Client: The target is the PqqD family peptide modification chaperone from Metabacillus.

Target sequence: MINKKPVLDYLINIKKAGKDTYLIRGRESWVLNDVAEEVCMLATGKNTVGEMSKLISTKFNEKENVVQDDIKDLLLYFERENIIKF

Starting nanobody: QVQLVESGGGLVQTGGSLRLSCAASGRVPNIFGVGWFRQAPGKEREFVSSIRLESGKTFYANSVKGRFTISRDNAKNTVYLQMNSLKAEDTAVYYCAAPVLGLGSPETAEYYQYWGQGTQVTVSS

Co-folded model of the target and the binder:
């Protein structure tokens, strides 16, 4: 997975309401925290999972290996829900 | 919206076993992970165990390692906490919880948005 370049499904709309971020696709919606939002913003097809992990670890001041493991779990969920494609 | 319901609590003797269940109502695919917490009277709520549902990754508090096992059924709609070798200190109300989608510390109660009502576990001599 580390070398794959995930891309957010083009049918997903991202909407902020206060401190919460929502992904909306038709009648489906998901609530995200700030770190998951950043994953979505980086899922452009231009960043590998490794590059994404480094950028997020720097932005949120977290250890890169911890962030990478967490991002992989989140991306597996996103793939199952068709929120992203690799 | 996720609603969580715990079951399986009760009275058990020291050394005994119980299996707690956490059932999610609503859309099961919207659950990223499940954590178990417990709270004894007059004490702070403490982390017990958690599972990430897609990867199957598990976490345990040191006080329960080797005695408790968290698991999920094949349909990923129920999470279990198998509690073996129970001690008086395990007496508490046990809560299951689920986060919004996102990264954070699974040991931290603030990571979890949705909470069940709790189920009482009482361990007696």
């Amino acid at each position: 997975m580390i070398n794959k370049k995930p891309v957010l499904d083009y049918l997903i709309n991202i909407k902020k309401a206060g401190k919460d971020t929502y992904l909306i696709r038709g009648r489906e919606s998901w609530v995200l925290n700030d770190v998951a939002e950043e994953v979505c913003m980086l899922a452009t097809g231009k960043n590998t999972v490794g590059e994404m992990s480094k950028l997020i670890s720097t932005k949120f001041n977290e250890k890169e290996n911890v962030v990478q493991d967490d991002i992989k779990d989140l991306l597996l969920y996103f793939e199952r829900e068709n929120i992203i494609k690799f | 919206q996720v609603q969580l319901v715990e079951s399986g609590g009760g009275l058990v003797q020291t050394g005994g076993s119980l299996r707690l269940s956490c059932a999610a109502s609503g859309r099961v695919p919207n659950i990223f992970g499940v954590g178990w917490f417990r709270q004894a009277p007059g004490k702070e709520r403490e982390f017990v165990s958690s599972i990430r549902l897609e990867s199957g990754k598990t976490f345990y508090a040191n006080s329960v390692k080797g005695r408790f096992t968290i698991s999920r059924d094949n349909a990923k709609n129920t999470v279990y906490l198998q509690m073996n070798s129970l001690k008086a200190e395990d007496t508490a109300v046990y809560y299951c919880a689920a986060p919004v989608l996102g990264l954070g510390s699974p040991e931290t109660a603030e990571y979890y948005q949705y909470w069940g009502q709790g189920t009482q576990v009482t361990v007696s001599s």

Consultant: Every structure and binding effect here is computed, not measured.

Client: Is there any binding penalty from Asn30Ile in the binder's CDR1, numbering sequentially along the chain?

Consultant: Yes, a predicted penalty. Asn30 hydrogen-bonds to target Trp30 and Tyr77, which isoleucine's side chain cannot do. The variant has no reliable docked structure, so blaming those bonds is an inference.

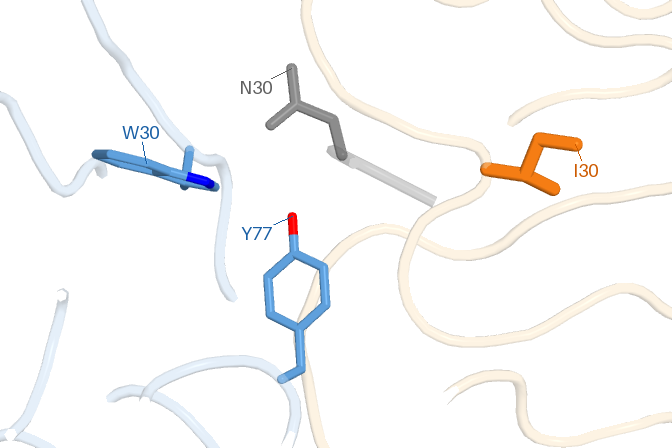
Asn30Ile overlaid on the earlier pose near target Trp30 and Tyr77, with the old side chain gray, the new orange and target residues blue. The close-ups each come from a single predicted structure, whose polar contacts are dashed; only those that persist from model to model count as bonds in the text.

Client: Where does Pro29Asp, also in CDR1, land relative to the best design so far?

Consultant: On par in the prediction, so it is not kept. The backbone hydrogen bond moves from target Arg80 to Tyr77. The aspartate sits near like-charged target Glu81, and binder Asn30 loses its hydrogen bonds, yet neither shows as a net cost.

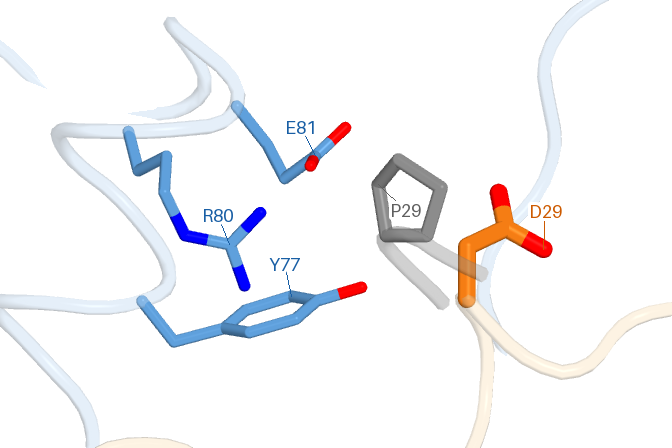
Pro29Asp with target Tyr77, Arg80 and Glu81.

Client: Pro29Arg together with Ser55Arg in CDR2 would impair recognition. True?

Consultant: Not true; predicted recognition improves greatly, and both carry forward. Arg29 forms salt bridges with target Glu28 and Glu81. Ser55 only hydrogen-bonded to target Asp73, whereas Arg55 pairs with Asp69 and Asp73 and lies against Leu76, despite positive Lys72 nearby. Matching these acidic patches probably helps, though neither mutation can take sole credit.

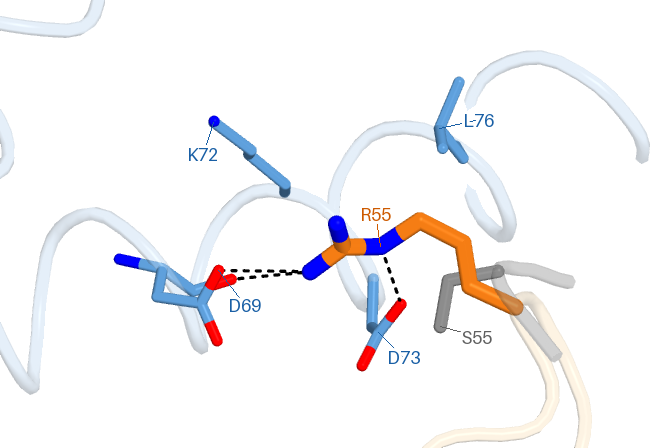
Ser55Arg with target Asp69, Lys72, Asp73 and Leu76.

Client: Any penalty from Arg29His with Leu103Arg in CDR3?

Consultant: Yes, a large predicted one, with no dependable pose. Mostly neutral histidine would weaken the salt bridges at 29, while arginine puts a charge where Leu103 nestles against target Val35, Ile71 and Leu74. Either could be responsible.

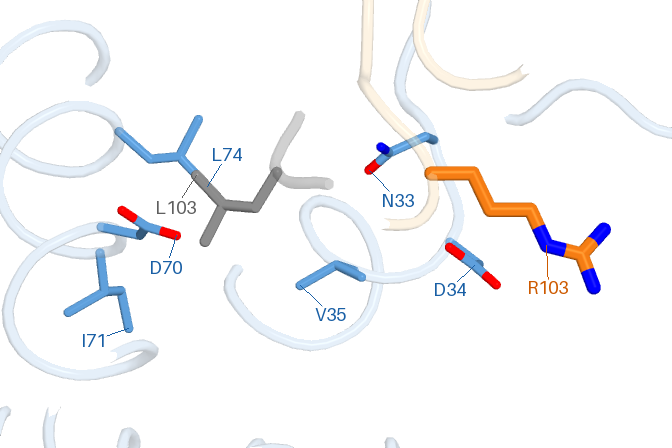
Leu103Arg overlaid on the earlier pose near target Val35, Asp70, Ile71 and Leu74.

Client: Where does Gly102Phe with Leu103His land?

Consultant: Far below the best design so far, and the prediction cannot place it confidently. Binder Gly102 only grazes target Asn33, Ala36 and Leu74. Two rings may crowd this stretch of CDR3, and histidine is more polar than the leucine it replaces.

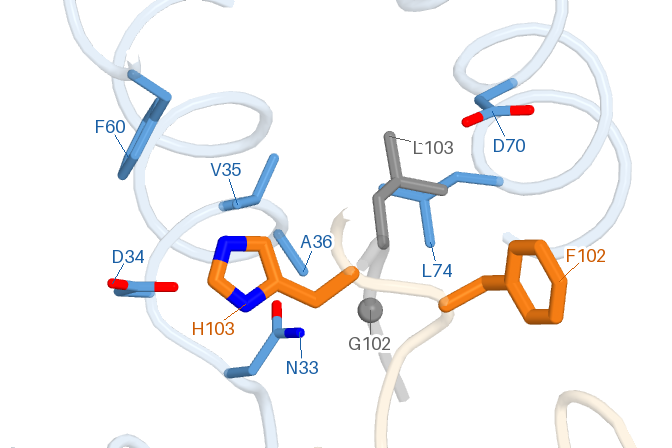
Gly102Phe and Leu103His overlaid on the earlier pose near target Asn33, Val35, Ala36 and Leu74.

Client: Arg55Ser with Leu103Ile would impair recognition. True?

Consultant: True, as modelled. Ile103 keeps leucine's contacts, but Ser55 trades the salt bridges with target Asp69 and Asp73 for a hydrogen bond to Asp73. That points toward position 55, without clearing the isoleucine.

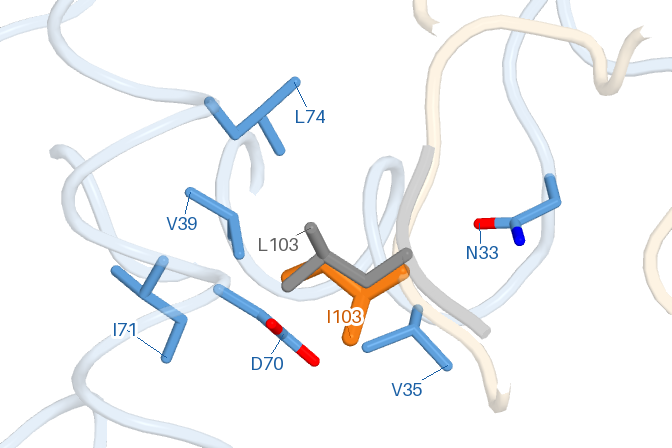
Leu103Ile with target Asn33, Val35, Asp70, Ile71 and Leu74.

Client: Any penalty from Leu103Pro alone?

Consultant: None; it's a large predicted bonus, and it is kept. Proline gives up contact with target Ile71 and Leu74 but retains Val35, Asp70 and the backbone hydrogen bond to Asn33. Binder Gly102 gains a backbone bond to that same asparagine. With several contacts lost, the gain may come from proline holding the loop in a suitable shape.

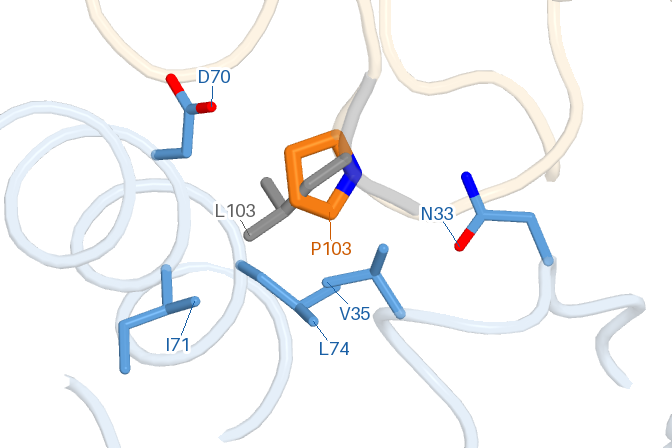
Leu103Pro with target Asn33, Val35, Asp70, Ile71 and Leu74.

Client: Where does Thr108Ser, further along CDR3, land?

Consultant: On par by prediction, and it is left out. Neither residue makes lasting contact with the target, so the missing methyl group seems unimportant.

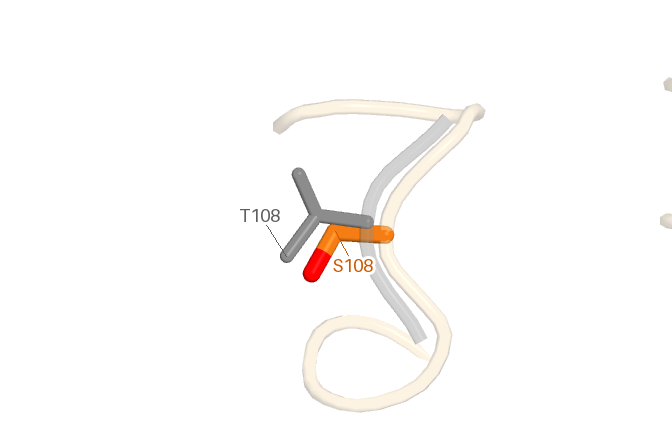
Thr108Ser, with no target residue close enough to draw.

Client: Leu101Trp in CDR3 would impair recognition. True?

Consultant: True, predicted recognition suffers badly. Leu101 fits against target Trp30, Leu32 and Tyr77, while its backbone bonds to Val31 and Asn33. Tryptophan keeps those bonds but exchanges the Trp30 contact for Leu74. Binder Asn30, Arg52 and Gly102 also lose interactions, suggesting that the larger ring unsettles its surroundings.

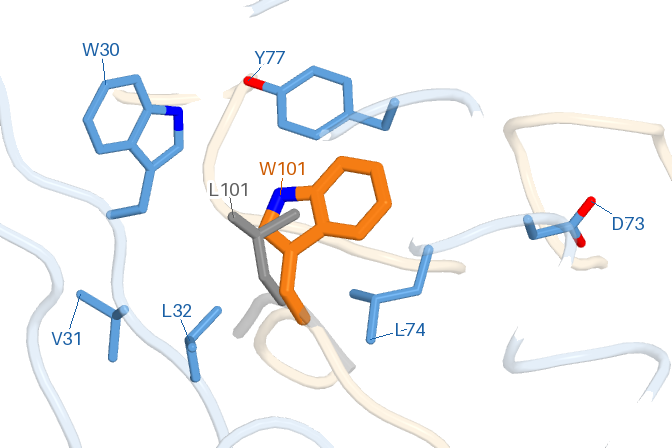
Leu101Trp with target Trp30, Leu32, Leu74 and Tyr77.

Client: Any penalty from Arg27Lys in CDR1 with Pro103Val?

Consultant: Yes, a heavy one in the prediction. Lys27 still hydrogen-bonds to target Ser29 but loses arginine's bond to its backbone. Val103 keeps proline's contacts, yet binder Gly102 lets go of target Asn33. A looser loop is plausible, though this step cannot separate the mutations.

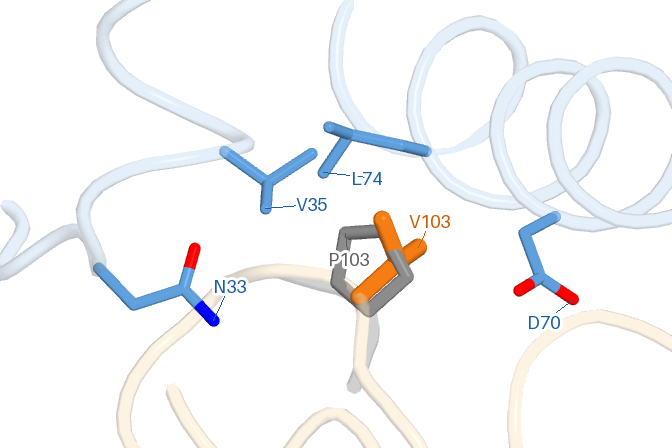
Pro103Val with target Asn33, Val35, Asp70 and Leu74.

Client: Where does Arg52Lys in CDR2 with Leu101Gly land?

Consultant: Far below in the prediction, with no trustworthy pose. Glycine removes the side chain lying against target Trp30, Leu32 and Tyr77. Lysine keeps its charge but may not bridge target Asp70 and Asp73 as Arg52 does. Both could contribute.

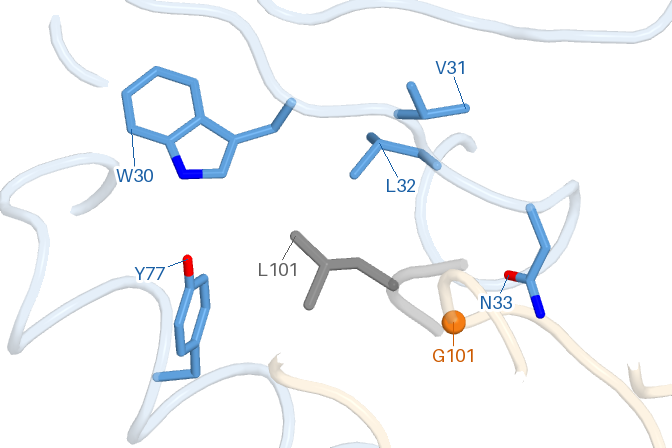
Leu101Gly overlaid on the earlier pose near target Trp30, Leu32 and Tyr77.

Client: Arg29Asn with Pro103Thr would impair recognition. True?

Consultant: True, and the computed loss is large. Asn29 keeps the backbone bond to target Tyr77 but forfeits the salt bridges with Glu28 and Glu81. Thr103 loses contact with target Val35, and the bond from binder Gly102 to target Asn33 disappears again. The blame cannot be divided.

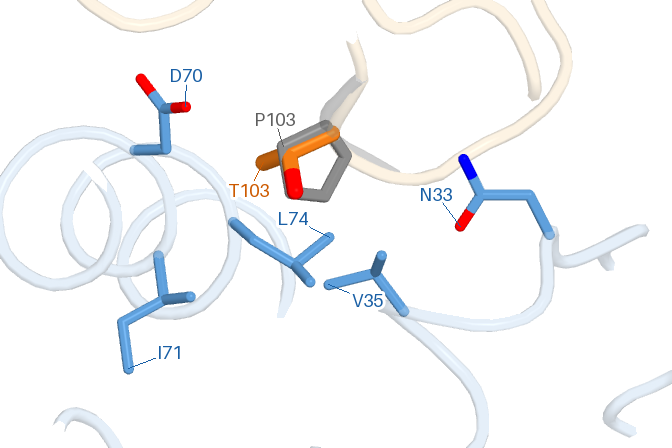
Pro103Thr with target Asn33, Val35, Asp70 and Leu74.

Client: Any penalty from Lys57Arg in CDR2?

Consultant: None; it's a predicted bonus and carries forward. In the best design so far, Lys57 pairs with target Asp69. Arginine bonds to that residue's backbone and forms salt bridges with Asp70 and Asp73, probably because its broad charged group reaches more partners. Binder Gly104 gains a backbone bond to target Asp70. Binder Arg52 and Arg55 each give up a salt bridge, and Gly102 loses its bond to target Asn33, so that bond is apparently dispensable.

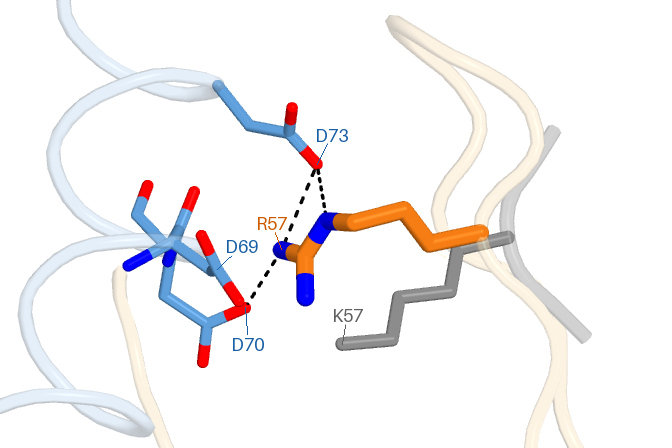
Lys57Arg with target Asp69, Asp70 and Asp73.

Client: Where does Glu54Asp in CDR2 with Tyr111Thr in CDR3 land?

Consultant: Far below, as computed. Glu54 lies along target Leu76 and Tyr77 and pairs with Arg80. Aspartate loses these contacts and sits near like-charged target Asp73. Tyr111 only brushed target Asn33, and threonine makes no steady contact, so position 54 is the likelier cause.

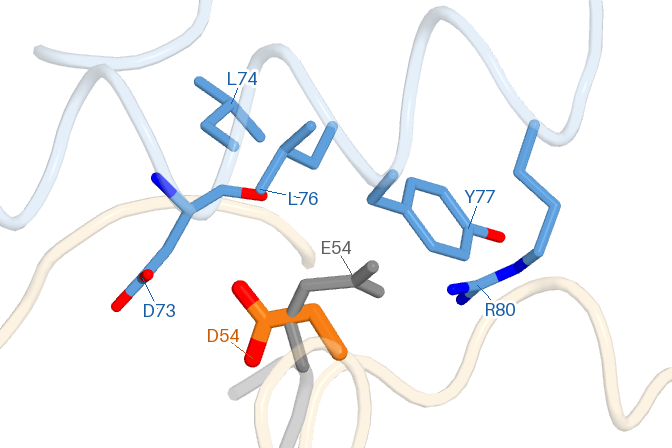
Glu54Asp with target Asp73, Leu76, Tyr77 and Arg80.

Client: Asn30Leu would impair recognition. True?

Consultant: True, severely so in the prediction, which finds no convincing pose. Binder Asn30 now rests against target Trp30 and Val31 and hydrogen-bonds to the Val31 backbone. Leucine, like isoleucine earlier, lacks the polar amide, which suggests that hydrophobic contact alone is insufficient here.

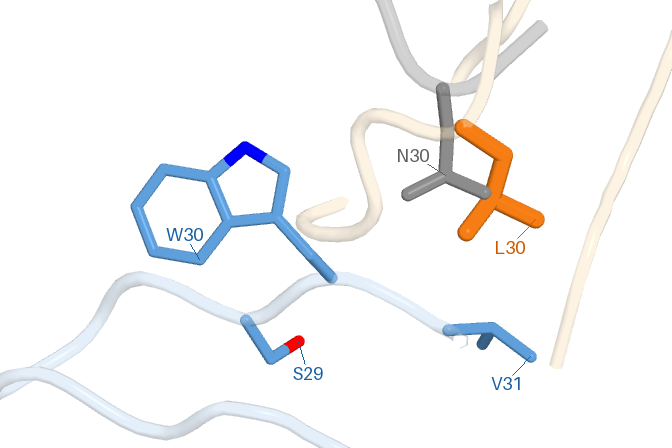
Asn30Leu with target Ser29, Trp30 and Val31.

Client: Any penalty from Arg27Ser?

Consultant: None predicted, and no bonus either, so Arg27 stays. Serine loses the hydrogen bonds to target Ser29, while binder Arg29 regains a salt bridge with target Glu28. Either that compensates or those bonds matter little. It also hints that Pro103Val was the costlier partner of Arg27Lys.

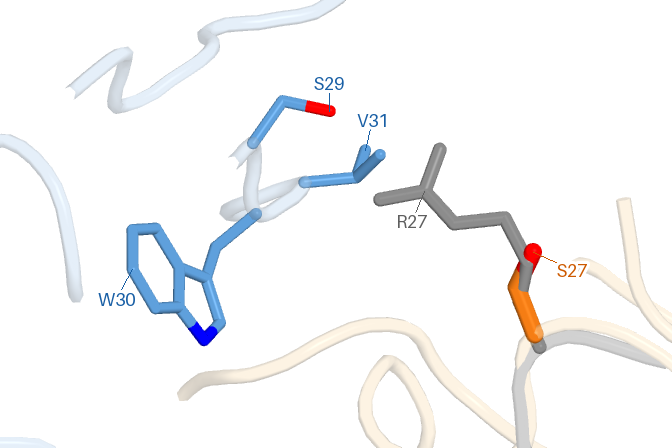
Arg27Ser with target Ser29, Trp30 and Val31.

Client: Where does Pro103Arg land?

Consultant: Far below by prediction, without a credible docked structure. Pro103 sits snugly against target Val35, Ala36 and Asp70. Arginine removes the ring's constraint and probably fits this spot poorly, even with an aspartate nearby.

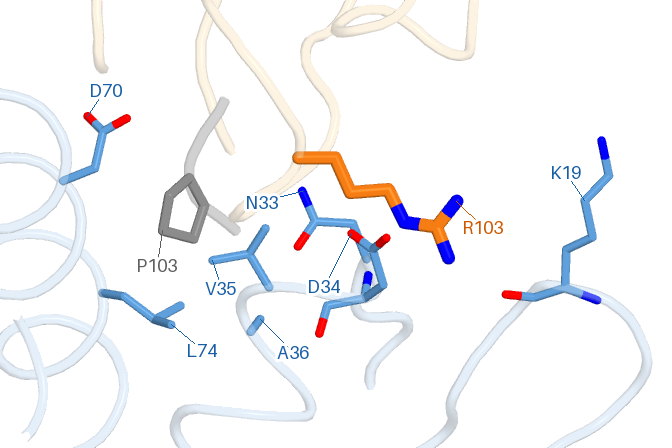
Pro103Arg overlaid on the earlier pose near target Asn33, Val35, Ala36 and Asp70.

Client: Glu54Asp alone would impair recognition. True?

Consultant: True, and the predicted loss is large even without Tyr111Thr. Again the contacts with target Leu76, Tyr77 and Arg80 vanish, and binder Arg55 and Arg57 lose their bonds to the target Asp69 backbone. One carbon shorter, aspartate apparently cannot reach Arg80 and leaves its charge beside Asp73.

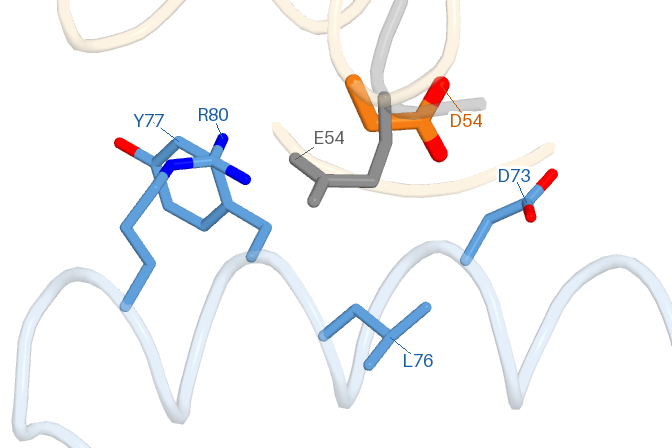
Glu54Asp with target Asp73, Leu76, Tyr77 and Arg80.

Client: Which design is best overall?

Consultant: The one carrying Pro29Arg, Ser55Arg, Lys57Arg and Leu103Pro. It has a confidently modelled interface and is predicted to bind far better than the start.

Its sequence: QVQLVESGGGLVQTGGSLRLSCAASGRVRNIFGVGWFRQAPGKEREFVSSIRLERGRTFYANSVKGRFTISRDNAKNTVYLQMNSLKAEDTAVYYCAAPVLGPGSPETAEYYQYWGQGTQVTVSS

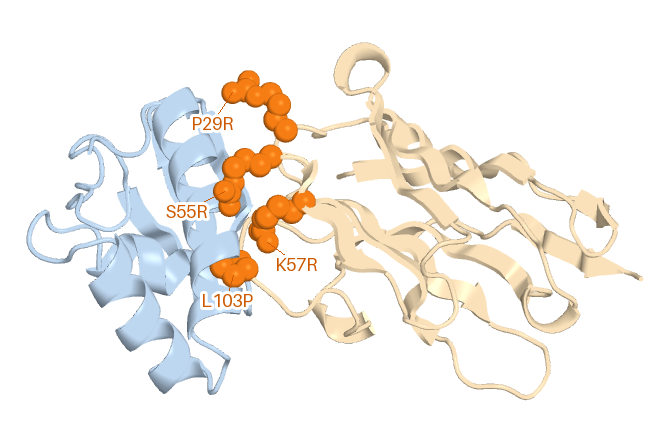
The whole final complex, with the target pale blue, the binder pale orange and side chains that differ from the start as orange spheres.

Client: What does this target want from a binder?

Consultant: The predictions favor arginines at binder positions 52, 55 and 57, facing target Asp69, Asp70 and Asp73, and another at 29 near Glu81. Only Arg57's benefit was isolated. Binder position 54 needs glutamate's reach to target Arg80, and position 30 suits asparagine, which can bond to the target backbone.

In CDR3, they favor leucine at 101 against target Trp30, Leu32 and Tyr77, followed by glycine and proline, with the loop's backbone bonded to target Val31 and Asn33. Binder Phe32 and Val100 add contacts but were never varied, while positions 27 and 108 tolerate serine. The predictions argue against isoleucine or leucine at binder position 30, aspartate at 54, tryptophan at 101 and replacing the proline at 103, especially with arginine.